Designing a minibinder against a Paraburkholderia putative acetyltransferase

The target is a putative acetyltransferase from Paraburkholderia.

Target sequence: MNASGVSYQVVSPADQDAYKQFMTDLFDEELETLPDRLATVSDQQWAEFIKRRAGEHSVLYVARHEGRLVGGGGVGRIEQPSREHTVGLALNVAREYRGQGIGRALLVHTLLWAARAPSVERIELEVTANNASAIHLYQSVGFVVEGVKRDAFKKGERLIDLVQMAITGHDVRLPKC

Starting binder: EEEEEEIENMDSRELYFFARALFLELLKSGGHTPFQIRIFRRLLQLLAEDMDEDFDEDDDDDDEALLER

All structures and effects here come from computation, and none from experiment.

Problem: Should we expect binder substitutions F35->L, F40->Y and L46->T to leave binding intact, or change it?

Solution: Change it, for the worse, by prediction. All three sit in the binder's third helix. L35 loses target A114 and I123 but gains I167, Y40 keeps target A115, and T46 loses V141 as the binder repositions. A polar threonine may suit that greasy valine poorly, though no substitution is tested alone. The start remains the running best.

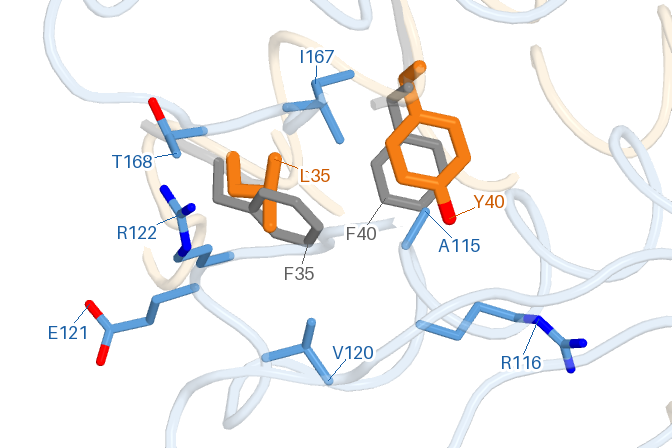
F35->L and F40->Y near target A115, V120, R122 and I167, with old side chains gray, new ones orange and target residues blue. Here and below, any dashes link polar atoms that lie close in one sampled model; the text goes by what most predictions agree on, which may be fewer bonds.

Problem: Is E2->V with R42->I a gain-of-affinity pair?

Solution: Yes, predicted affinity improves. Binder position 2 has no lasting contact either way. In the third helix, R42 lies against target V141 and G142, while I42 meets V141 and I167 in an adjusted pose. Replacing a charge with a hydrocarbon on this nonpolar patch plausibly explains the gain. Both substitutions carry forward.

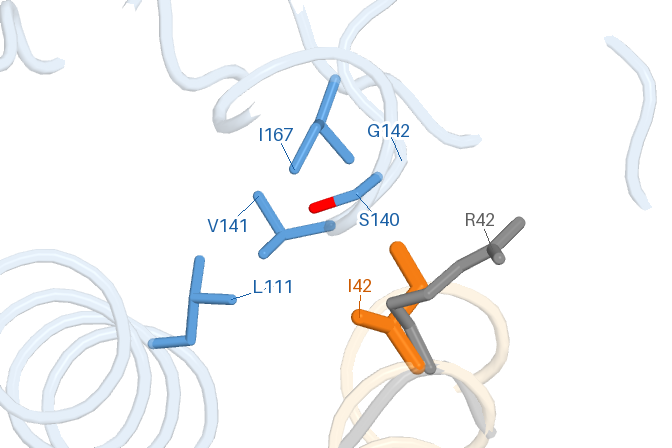
R42->I beside target V141, G142 and I167.

Problem: Would E4->T and I7->E likely compromise the binder's hold?

Solution: Yes, the predicted hold weakens. In the first helix, binder E4 rests on target V10, hydrogen-bonds to Y61 and forms a salt bridge with R116. The shorter, neutral T4 only grazes V10 and R116. Binder E7 takes over the bridge and leans on target L112, but the binder moves and the Y61 bond goes unreplaced, which may be the cost. Neither is kept.

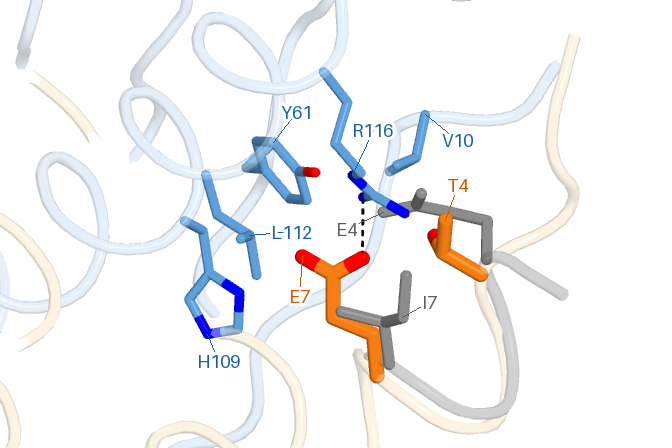
E4->T and I7->E near target V10, Y61, L112 and R116.

Problem: Would the F23->Y, H32->I, L46->V design bind better or worse than the running best?

Solution: Better, in the model. Binder position 23 stays off the target, and loop residue 32 skims target L174 before and after. V46 retains target V141 but gives up V108 and R104, including a backbone hydrogen bond, while binder I42 gains target G142. A compact nonpolar residue may let the helix settle, but the contacts do not clearly explain the gain. All three join the running best.

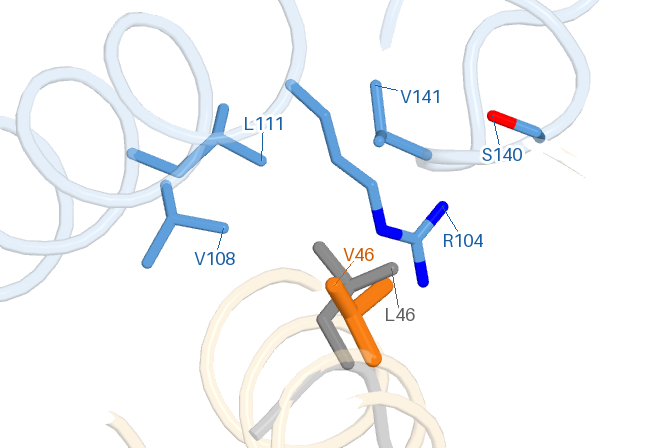
L46->V among target R104, V108 and V141.

Problem: Tighter or looser binding after D59->Q, A65->F and E68->L?

Solution: Neither, really, as computed. These lie in the binder's acidic tail, where none of the old residues holds the target. The pose changes and F65 reaches target E126, but an aromatic ring probably gains little beside a carboxylate. The running best stands.

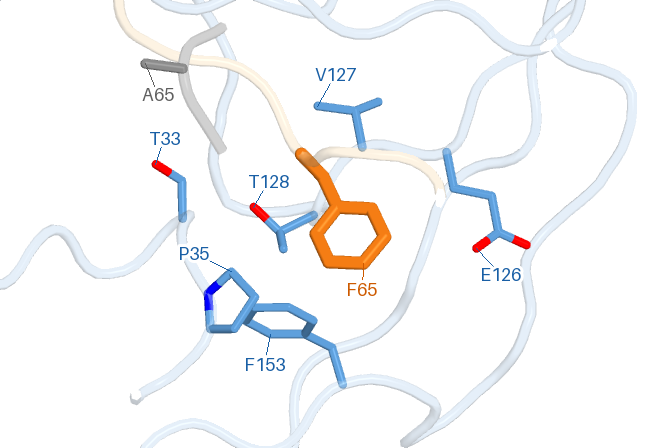
A65->F near target T33, E126 and F153, with the old binder overlaid on the new pose.

Problem: Should we expect F18->Y and L27->I to preserve binding, or alter it?

Solution: Preserve it, the prediction says. In the binder's second helix, either ring at 18 covers target L112, and either isomer at 27 meets target P175. Similar chemistry keeps the same partners, and neither substitution is adopted.

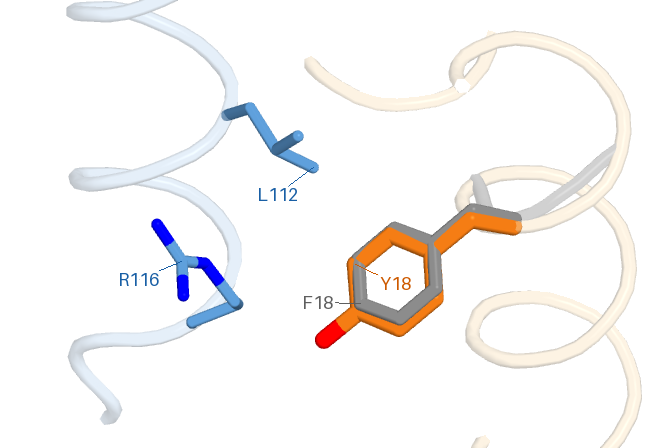
F18->Y beside target L112 and R116.

Problem: Do F35->I and E49->D raise affinity?

Solution: No, modelled affinity is about unchanged. Binder I35 keeps target E121, R122, I167 and T168 but loses V120 and I123, and binder I39 trades target I167 for A114. D49, a carbon shorter than glutamate, drops the salt bridge to target R104. Both positions seem to tolerate trimming, but the running best keeps F35 and E49.

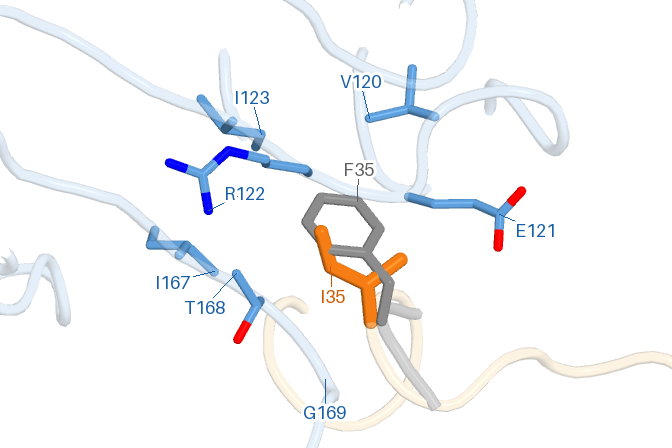
F35->I among target V120, R122, I123 and I167.

Problem: Are I7->M and L66->V likely to weaken the hold on the target?

Solution: Yes, a weaker hold is predicted. Binder I7 lightly brushes target H109, L112 and R116, whereas the flexible M7 settles against R116. In the tail, V66 picks up faint contacts with target T33, L91, E126 and N131. These changes offer no clear reason for the decline, and both substitutions are dropped.

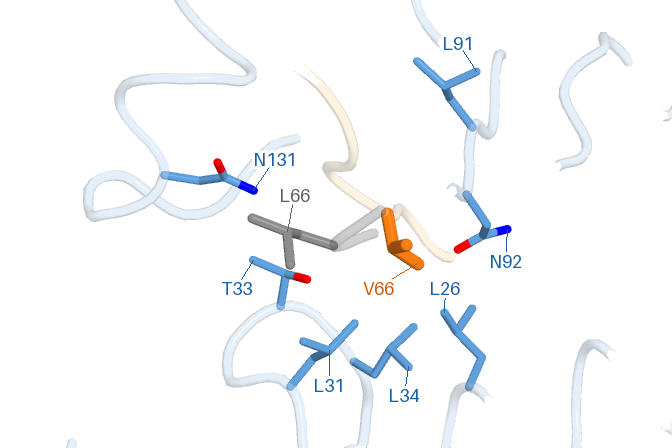
L66->V near target T33, L91 and N131.

Problem: Would the E49->D, D61->S, L66->Q design outdo the running best or fall behind?

Solution: Neither; it is expected to bind about the same. Binder D49 again loses the bridge to target R104, suggesting that this bridge is dispensable, perhaps because binder D50 offers another. In the tail, S61 finds target H136 and Q66 forms nothing lasting. None carries forward.

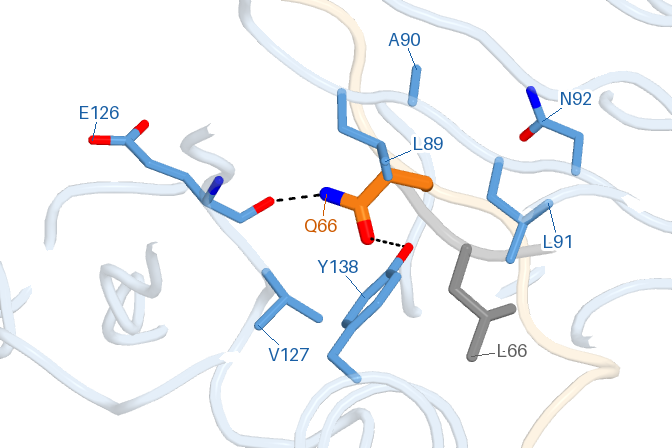
L66->Q with target L89, L91, E126 and Y138.

Problem: Does binding tighten or loosen with L15->Q, D63->F and A65->E?

Solution: Neither, by prediction. In the second helix, binder L15 rests against target M1, while the polar Q15 only skims M1, V108, H109 and L112. Binder I7 gains target R116, binder L43 loses target V108, and both tail positions remain unengaged. The running best is unchanged.

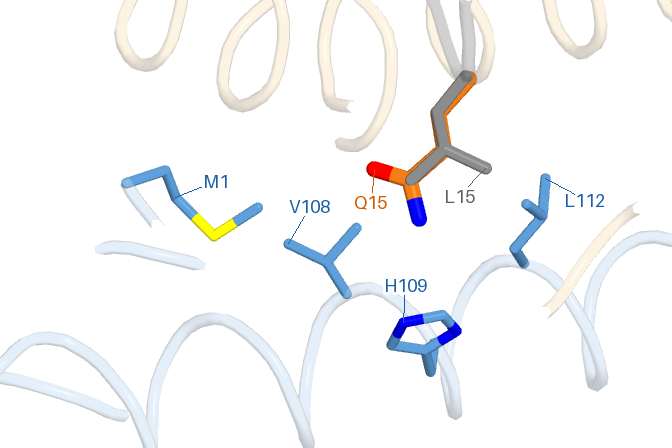
L15->Q near target M1, V108, H109 and L112.

Problem: Should we expect binding to stay intact or change after D11->F, F40->I and L67->E?

Solution: Change, for the worse, as modelled. Binder F40 lies against target A115, which I40 hardly reaches, and the binder shifts. Loop residue 11 swaps a faint touch on target M1 for one on N2, and 67 stays free. Losing the broad ring over a small alanine is a plausible cause, though unproven. All three are discarded.

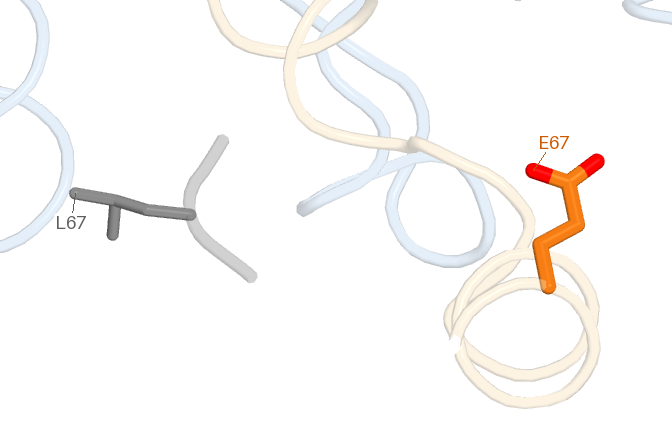
L67->E, with the old binder overlaid on the new pose and no target residue near enough to show.

Problem: Is there an affinity gain from D61->E with E68->M?

Solution: No, computed affinity holds level. One substitution lengthens an acid and the other removes a charge, but neither tail position engages the target before or after. The running best stays.

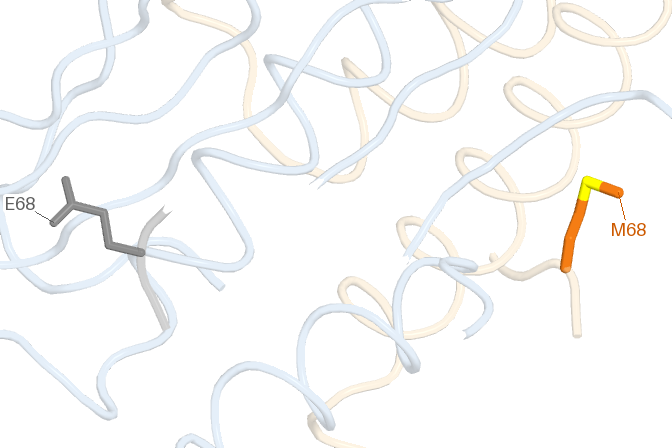
E68->M, with the old binder superposed on the new pose and no target residue within drawing range.

Problem: Would L15->Q, D58->E and D62->E likely compromise the hold?

Solution: Unlikely; the predicted hold stays about the same. Binder Q15 lets go of target M1, binder L43 again loses target V108, and the tail acids remain unattached. Leucine's contact with the target's N-terminus appears to matter little. None is retained.

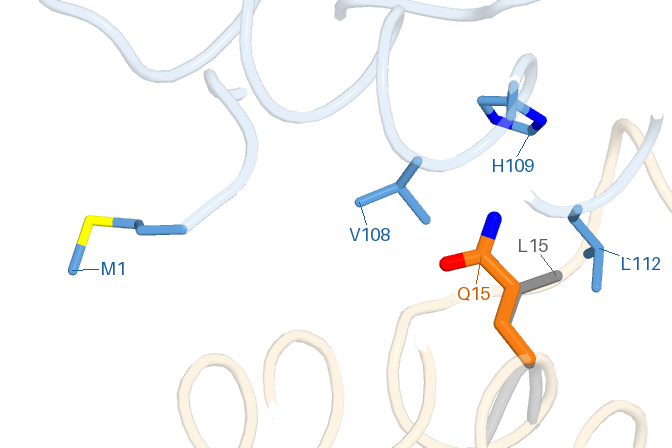
L15->Q alongside target M1, V108, H109 and L112.

Problem: Would the L67->V, E68->M design bind better or worse than the running best?

Solution: About the same, in the model. The pose moves, and these previously free tail positions now graze the target, V67 at L89, A90 and E126, and M68 at L89. Such glancing contacts probably bury too little surface to help, so the running best remains.

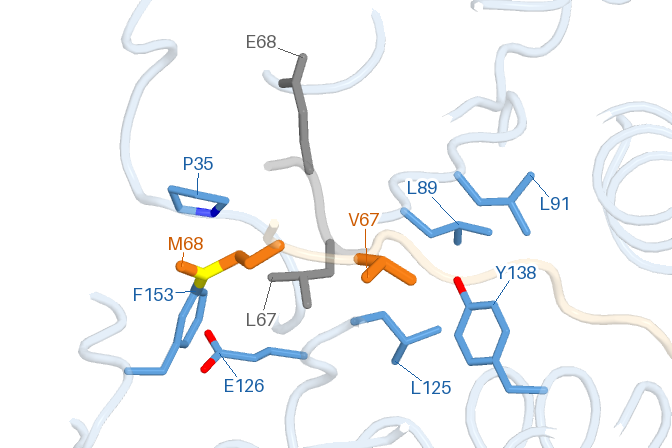
L67->V and E68->M near target L89, L91 and E126.

Problem: Tighter or looser binding after I32->W, I39->R and D61->A?

Solution: Far looser, by prediction. Binder I39 normally nestles among target L111, A115 and I167, while I32 only brushes L174 and D61 is free. No reliable bound structure emerges, so the new contacts are unknown. Forcing a long, charged arginine into a hydrophobic site is the likeliest cause, although the bulky tryptophan may contribute. None is kept.

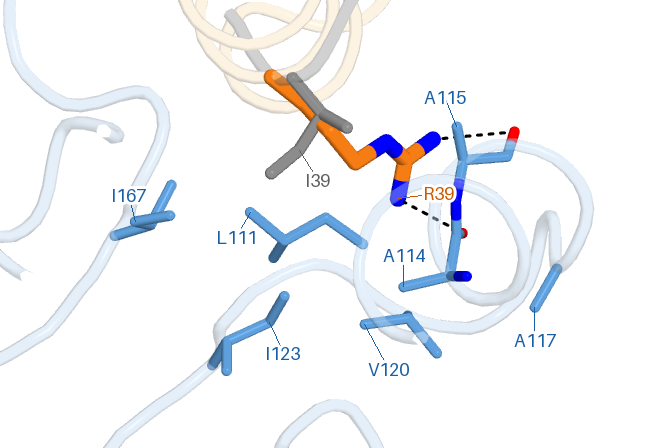
I39->R among target L111, A115, I123 and I167.

Problem: Should we expect E64->L and L66->A to leave binding intact, or change it?

Solution: Leave it intact, as computed. The binder's placement changes, but neither tail position has a persistent target partner with either side chain. The running best is retained.

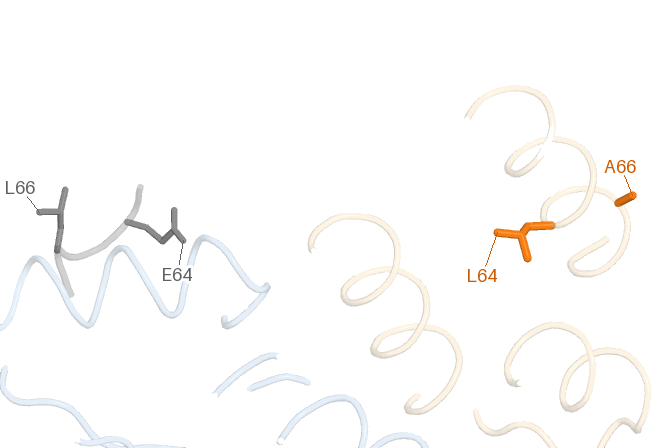
E64->L and L66->A, with the old binder overlaid on the new pose and no target residue close enough to draw.

The overall best is the fourth design, carrying E2->V, F23->Y, H32->I, R42->I and L46->V. It is predicted to bind far better than the start, with a confidently modelled interface.

Final binder: EVEEEEIENMDSRELYFFARALYLELLKSGGITPFQIRIFRILLQVLAEDMDEDFDEDDDDDDEALLER

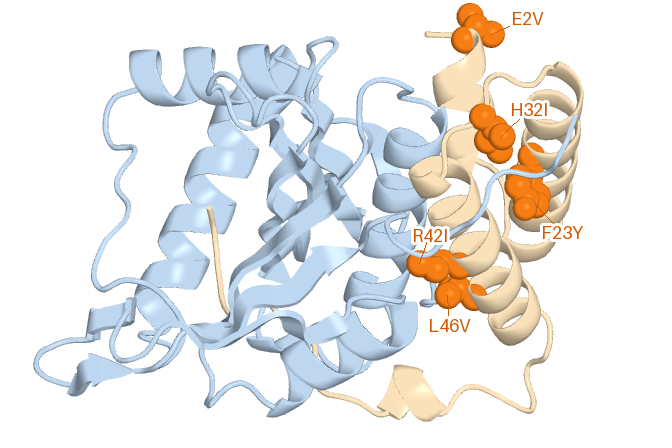
The final complex, with the target pale blue, the binder pale orange and side chains that differ from the start as orange spheres.

For this target, the predictions favor a nonpolar face on the binder's third helix. Binder I39 and L43 cover target L111 and its neighbors, while compact I42 and V46 meet target V141. Binder F40 supplies a ring over target A115, and F35 lies along target V120 to I123, where isoleucine also seems acceptable. Second-helix F18, L22 and L27 extend the hydrophobic coverage.

Around that core, the models favor keeping binder E4 for target Y61 and R116. Binder R38 pairs with target D171, and binder E49 and D50 with target R104, though E49 can apparently be shortened.

The predictions argue against charge at binder 39 or 42, a polar residue at 46, and smaller side chains at 4 or 40, each inferred from substitutions made in groups. Changes to the acidic tail bring no predicted gain, even when they add contacts.